# Tuning a nanobody against a tetratricopeptide repeat protein

The target was a tetratricopeptide repeat protein from Planctomycetota, possibly a single domain of a longer chain. The site lay across several helices and nearby loops, and the binder was a nanobody of 116 residues.

Target sequence: MPGASEARMTDTSKEHYLRGLALFGEQKHVEAIEEYRKALELEPDDADVLLALATAQMNAGLLDDAVTSGKRVVELDGDDPFGHTSLSMIYMRKGMIEEAEKEQATARMLSWKRELAQNPDAPPPSGAIDVVQ

Starting nanobody: EVQLVESGGGLVQAGGSLGLSCSASGLDFSIERMGWYRQAPGKQREFVARIFSFGMTDYADTVKGRFTISRDNAKNTVYLQMNSLKPEDTAVYYCSSSRGSGPPYWGQGTLVTVSS

Backbone model:
Amino acid sequence: MPGASEARMTDTSKEHYLRGLALFGEQKHVEAIEEYRKALELEPDDADVLLALATAQMNAGLLDDAVTSGKRVVELDGDDPFGHTSLSMIYMRKGMIEEAEKEQATARMLSWKRELAQNPDAPPPSGAIDVVQ
Amino acid sequence: EVQLVESGGGLVQAGGSLGLSCSASGLDFSIERMGWYRQAPGKQREFVARIFSFGMTDYADTVKGRFTISRDNAKNTVYLQMNSLKPEDTAVYYCSSSRGSGPPYWGQGTLVTVSS
Repeated sequence: MPGASEARMTDTSKEHYLRGLALFGEQKHVEAIEEYRKALELEPDDADVLLALATAQMNAGLLDDAVTSGKRVVELDGDDPFGHTSLSMIYMRKGMIEEAEKEQATARMLSWKRELAQNPDAPPPSGAIDVVQ
Repeated sequence: EVQLVESGGGLVQAGGSLGLSCSASGLDFSIERMGWYRQAPGKQREFVARIFSFGMTDYADTVKGRFTISRDNAKNTVYLQMNSLKPEDTAVYYCSSSRGSGPPYWGQGTLVTVSS
């Protein structure tokens, strides 16, 4: 069950995440990945930890792993544009330009949907939709 | 028990700058995703900016290049530096704190008025 009950981490999962964040700040990416994985064993649907994991994997050059992690973020929160932005960055690093552009266009569309909630006449962002559609 | 307290709002002329801060208590700030939202009169609350615990940032298109979010984990404080302000930026600005898919915590807001 993904969801609302995982909004607050267990103490053990939080300990692993905090260690991972410290290691990431020291640019010890492989070690940070290991701690993030331990946190996710305990809380598998924590989108924040998954995004941190994908970022550390990308920085470590583990780009296939980063794609897998980034896709999981989009599965958990596909209506949030940032998951798509992160996946776009990973695809760009892999040289997968068409996939990166598709994800960026999706992120721009989702950002536009947020703006429409306030201003129904808001024009679409230029470029993002034309590039992908 | 969780408290988010915004400060720094005020009246500023178009083209000016203003810095907001938000002090947090009652939560483990270092693992929280921190953010700023705003609500103009007669409109729904809209996303402005956020900063993840690992340092990555995300901005609404309407503020990119003009606003900068940052955090100081030692002070449990998140900041929003607003430059090149426009009358359209007039709103009550709210600090938020969230984890994963859980419900966010909100501050009470600070008013920013940008006159032409």

Numbering runs sequentially along each chain and follows no antibody scheme. All structures and changes in binding described here were computed, and none was checked by experiment.

At the start, the binder's CDR2 residues F52, F54 and M56 covered a hydrophobic patch formed by the target's F24, L51, A52, T55, F82 and M89. In CDR1, I31 lay against the target's K14, Y17 and L18. Salt bridges joined binder D28 to target K14, R33 to D48, R50 to D80, and R99 to both D46 and D48. A script chose the substitutions, and each round was built on and compared with the best design so far.

## Round 1: S30A

With S30A, the predicted affinity of the binder for the target rose. Serine at this CDR1 position only grazed the target's L18 and L21, and alanine did the same, although the pose shifted. A methyl group may suit two leucines better than a hydroxyl does, but the contacts did not explain the gain. S30A was carried forward.

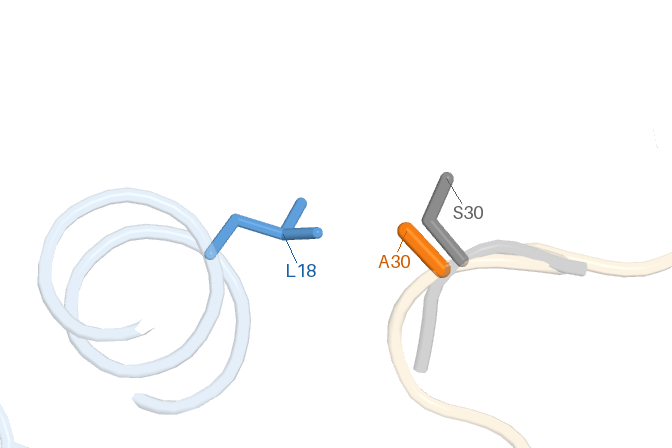
S30A beside target L18, with the old side chain in gray, the new one in orange and the target in blue. In every panel, a dashed line is a polar contact in that particular model; the description keeps to bonds found in a majority of the models.

## Round 2: R99Y

Introduced into CDR3, R99Y left the predicted affinity about the same. Arginine's salt bridges to the target's D46 and D48 gave way to a ring that rested against Y17, D46 and D48 and hydrogen-bonded to D46. Elsewhere, binder D58 gained a salt bridge to target R114, and binder D61 a backbone hydrogen bond to E115. The new contacts apparently offset the lost charge pairs, and the substitution was not kept.

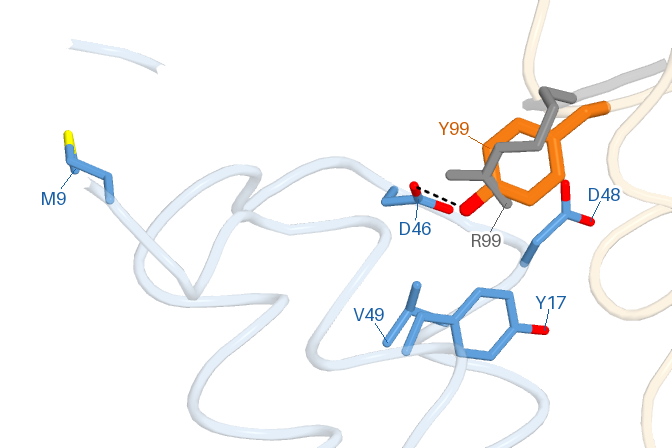
R99Y with target Y17, D46 and D48.

## Round 3: R33K and S98A

The variant with R33K and S98A was predicted to bind better. Lysine in CDR1 preserved the salt bridge to target D48 and also packed against that residue, while binder R99 gained contact with Y17. Position 98 in CDR3 had no lasting contact as serine or alanine. A closer fit of lysine was plausible, but this round could not apportion the credit. Both substitutions joined S30A in the best design so far.

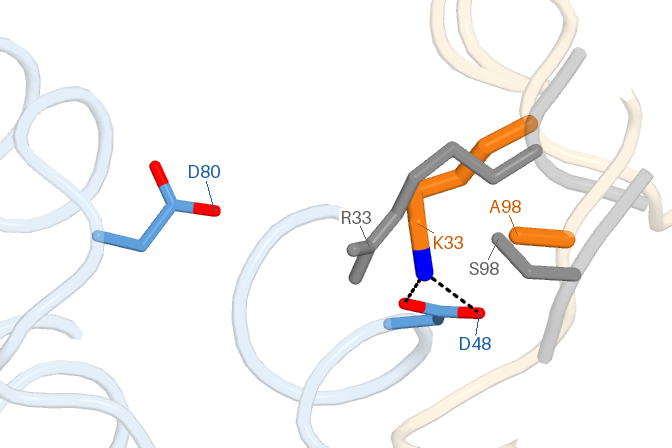
R33K and S98A with target D48 and D80.

## Round 4: I31M and S53F

With I31M and S53F, the predicted affinity fell sharply. The variant could not be placed reliably on the target, so its contacts were unknown. Binder I31 had fitted against K14, Y17 and L18, and S53 in CDR2 against L21. A flexible methionine or a bulky ring could have disturbed that fit, and neither was kept.

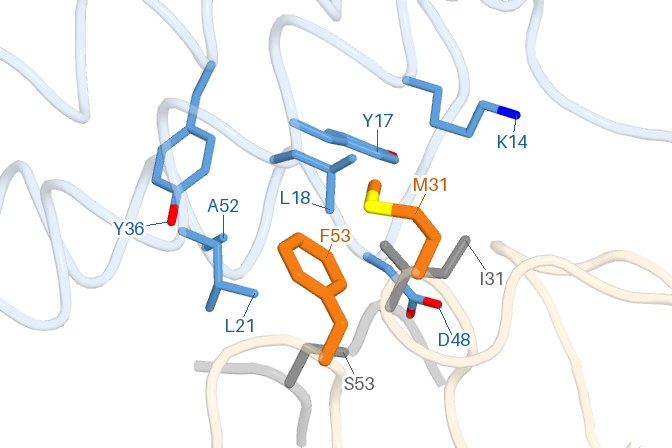
I31M and S53F with target K14, Y17, L18 and L21.

## Round 5: T57V and R99Y

Introduced together, T57V and R99Y conserved the predicted affinity. Valine, which is shaped like threonine, brushed the target's F82 just as lightly from CDR2. Tyrosine again exchanged the two salt bridges for packing and a hydrogen bond to target D46. The best design so far was unchanged.

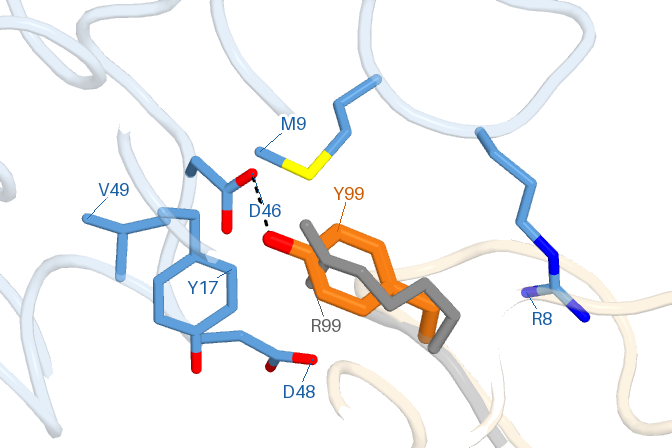
R99Y with target Y17, D46, D48 and V49.

## Round 6: I31T and R50H

The variant with I31T and R50H was predicted to bind far worse, and no trustworthy pose emerged. Threonine offered less hydrophobic surface than isoleucine to the target's K14, Y17 and L18. Histidine, shorter than arginine and mostly neutral, was a poor candidate to maintain the salt bridge from CDR2 to target D80. Either could have contributed, and both were discarded.

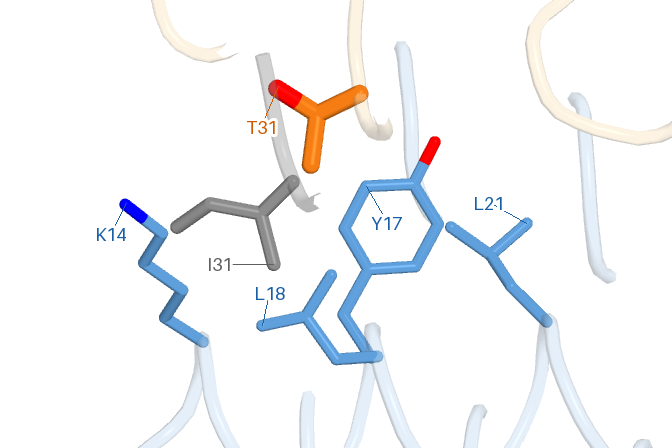
I31T with target K14, Y17, L18 and L21.

## Round 7: I31T and T57Y

With I31T and T57Y, the predicted affinity fell. Threonine still reached the target's Y17 and L18 but lost K14. Tyrosine at 57, for all its size, made only glancing contact with F82, and binder F54 picked up target L21. The thinner packing at 31 seemed the likelier cause, though the pair could not establish that. Neither was retained.

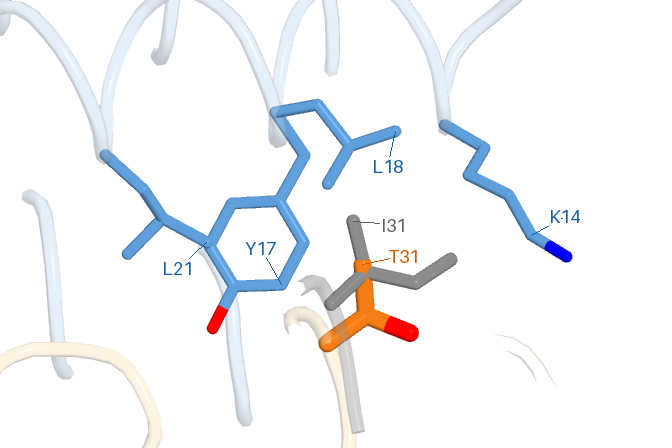
I31T with target K14, Y17 and L18.

## Round 8: R50K and R99K

Introduced together, R50K and R99K severely compromised the predicted affinity, although both conserved the charge. K50 still paired with target D80 and was no longer close to the like charge of R114. K99, however, lost both salt bridges and the contact with Y17, and merely skimmed D48.

Binder K33 also lost its packing against D48, F54 lost T55, and binder E46 approached the like charge of target E115. Lysine lacks arginine's reach and flat, branched tip, which may have mattered at either position. The variant was dropped.

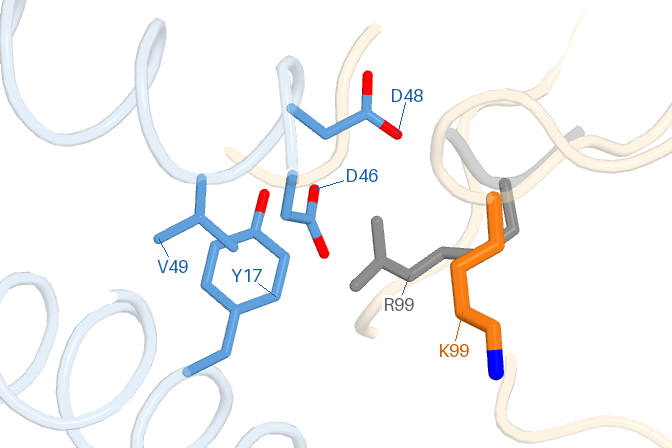
R99K with target Y17, D46 and D48.

## Round 9: R50N and F52Y

The variant with R50N and F52Y was predicted to bind far worse. Short, neutral asparagine gave up the salt bridge to target D80 and found no stable partner. Tyrosine kept phenylalanine's contacts with the target's L51 and F82, though its hydroxyl may have carried a cost there. Binder K33 lost both its packing and its salt bridge with D48, and F54 lost T55. Suspicion fell on position 50 without excluding 52, and neither substitution was kept.

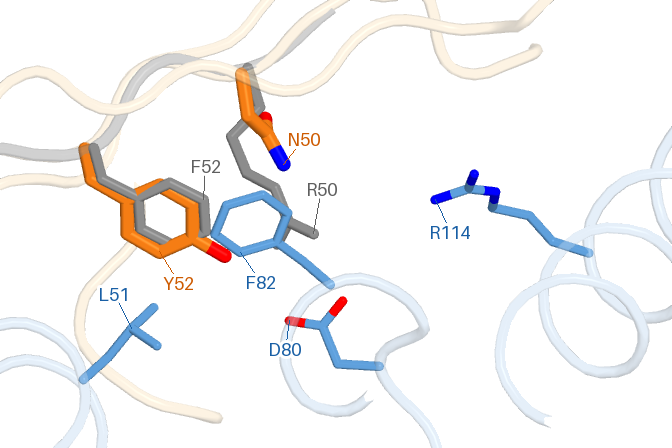
R50N and F52Y with target L51, D80, F82 and R114.

## Round 10: K33R and F54Y

With K33R and F54Y, the predicted affinity fell, and the pose shifted. Arginine left target D48 for F82, close to the like charge of R114. Tyrosine held on to L51 and A52 but lost F24 and T55, perhaps because a hydroxyl fitted poorly in this hydrophobic patch.

The binder also lost the contacts of I31 with K14 and F47 with R114, along with the salt bridge from R50 to D80. New contacts with the target's F82, T85 and D121 evidently did not compensate, and the pair was set aside.

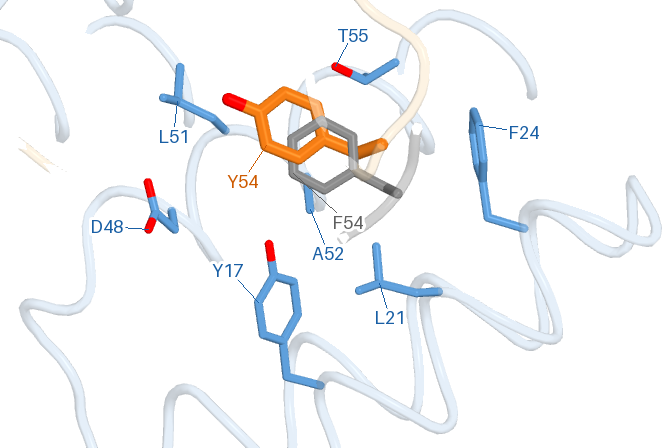
F54Y with target F24, L51, A52 and T55.

## Round 11: S53F and T57A

Introduced together, S53F and T57A greatly reduced the predicted affinity. Phenylalanine touched target L21 as serine had, alanine remained at the fringe of F82, and framework F47 gained a backbone hydrogen bond to target Q118. These contacts did not explain the loss. Since both variants containing S53F had fared very badly, limited room at 53 was a reasonable inference. Both substitutions were rejected.

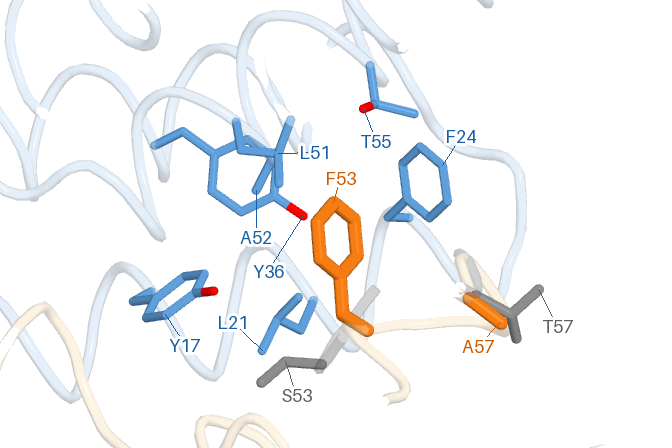
S53F and T57A with target Y17, L21 and F24.

## Round 12: D28T and K33R

The variant with D28T and K33R showed neither gain nor loss in predicted binding. Threonine in CDR1 traded the salt bridge to target K14 for packing against K14 and L18. Arginine paired with D48 but lacked lysine's additional packing. The charge at 28 therefore looked replaceable, although opposing effects might have cancelled. The best design so far stood.

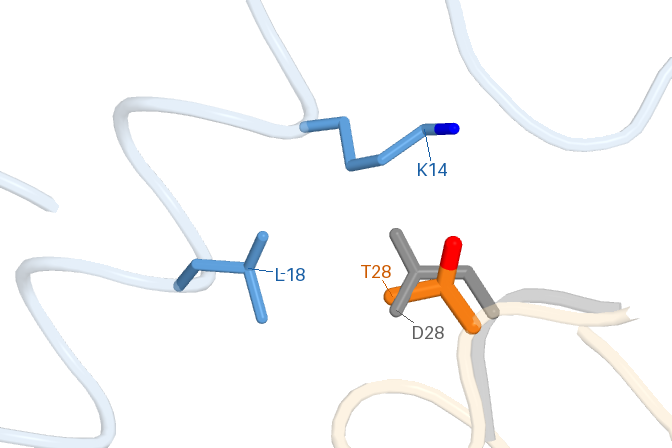
D28T with target K14 and L18.

## Round 13: R99N and G100D

With R99N and G100D, the predicted affinity dropped steeply, and the model gave no dependable pose. Asparagine could not reproduce arginine's salt bridges to the target's D46 and D48. Aspartate added a negative charge where glycine's backbone had hydrogen-bonded to D48, and may also have restricted the loop. Repulsion from this acidic patch was a plausible cause, and the pair was abandoned.

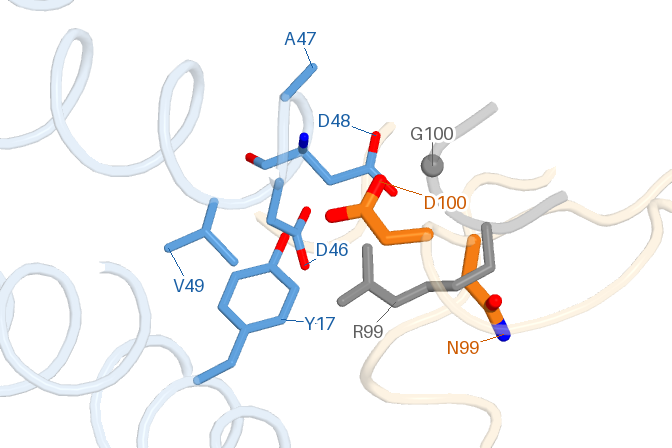
R99N and G100D, laid onto the earlier design's pose, with target D46 and D48.

## Round 14: R99Y

Introduced alone into the best design so far, R99Y conserved the predicted affinity. In place of arginine's salt bridges, the ring lay against the target's M9, Y17, D46 and D48 and hydrogen-bonded to D46. Binder F47 gained a backbone hydrogen bond to Q118. The exchange again appeared even, and arginine stayed.

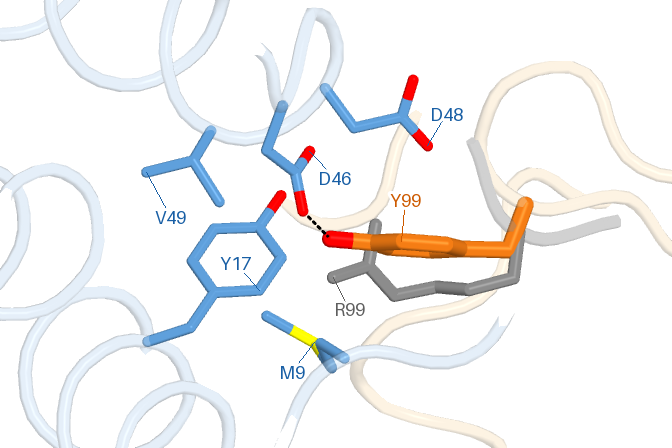
R99Y with target M9, Y17, D46 and D48.

## Round 15: I31T

The I31T variant was predicted to bind worse. As in round 7, threonine kept the target's Y17 and L18 and lost K14, but here no second substitution clouded the result. Isoleucine's larger nonpolar side chain probably covered the aliphatic stem of K14 better, and it was retained.

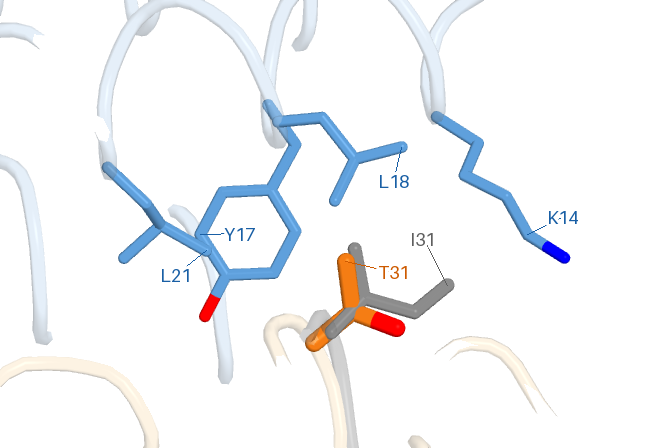
I31T with target K14, Y17 and L18.

## Round 16: S53A and R99Y

With S53A and R99Y, the predicted affinity rose, and the pose shifted. Alanine sat against target L21 as serine had, offering a nonpolar surface without added bulk. Tyrosine replaced the salt bridges with its familiar contacts to Y17, D46 and D48, including the hydrogen bond to D46. Because R99Y alone had been neutral in this background, the gain pointed to S53A or to the combination. Both were carried forward.

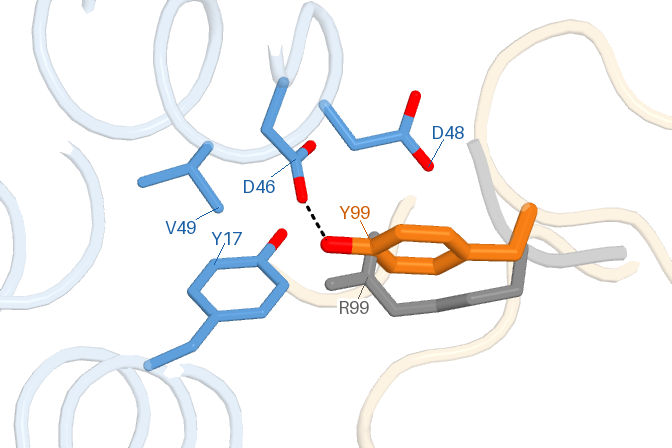
R99Y with target Y17, D46, D48 and V49.

## Round 17: K33R

Introduced into this updated design, K33R compromised the predicted affinity. Arginine maintained the salt bridge to target D48 but lost the packing that lysine had made there. This suggested that lysine fitted better, although the neutral result alongside D28T in round 12 showed that the cost could be masked or depend on context. Lysine was kept.

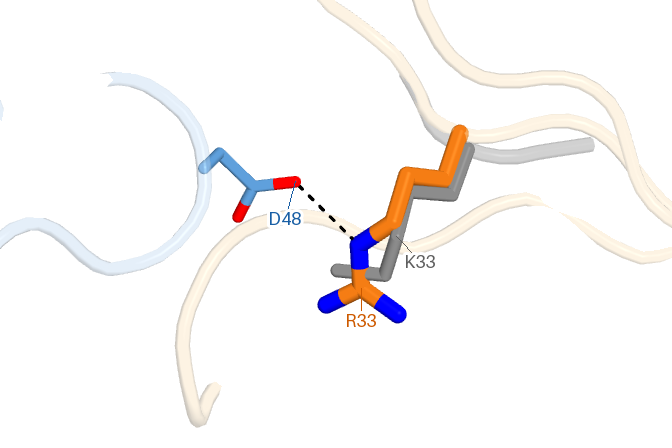
K33R with target D48.

## The final design

The best design overall came from round 16 and carried S30A, R33K, S53A, S98A and R99Y. It was predicted to bind far better than the starting nanobody, with a confidently modelled interface. Its framework also contributed, with Y37, E46 and F47 meeting target Q118, Q44 meeting P120, and W106 meeting P125.

Final nanobody: EVQLVESGGGLVQAGGSLGLSCSASGLDFAIEKMGWYRQAPGKQREFVARIFAFGMTDYADTVKGRFTISRDNAKNTVYLQMNSLKPEDTAVYYCSSAYGSGPPYWGQGTLVTVSS

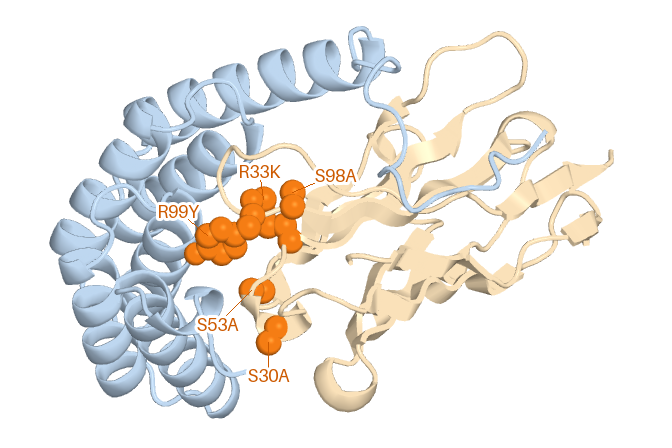
The final complex, with the target in pale blue, the binder in pale orange and the side chains that differ from the start as orange spheres.

## What this target wants from a binder

The predictions favored a hydrophobic centre, with binder F52, F54 and M56 covering the target's surface around L51, T55 and F82. Tyrosine at 52 or 54 appeared only in poorer pairs, and M56 was never varied. Near the target's K14, Y17, L18 and L21, they favored isoleucine at 31 and small nonpolar alanines at 30 and 53. Position 28 could offer either a salt bridge or packing, while 57 had little contact whatever its side chain.

Facing the target's acidic D46, D48 and D80, the predictions favored lysine at 33, arginine at 50, and a large, flat side chain at 99, either tyrosine or arginine. Glycine at 100 supplied a backbone hydrogen bond to D48.

The clearest substitutions to avoid were I31T and, in the final design, K33R, each predicted to weaken binding on its own. On evidence from pairs alone, the predictions also argued against a bulky residue at 53, any of the tested replacements for R50, lysine or asparagine at 99, and a negative charge at 100.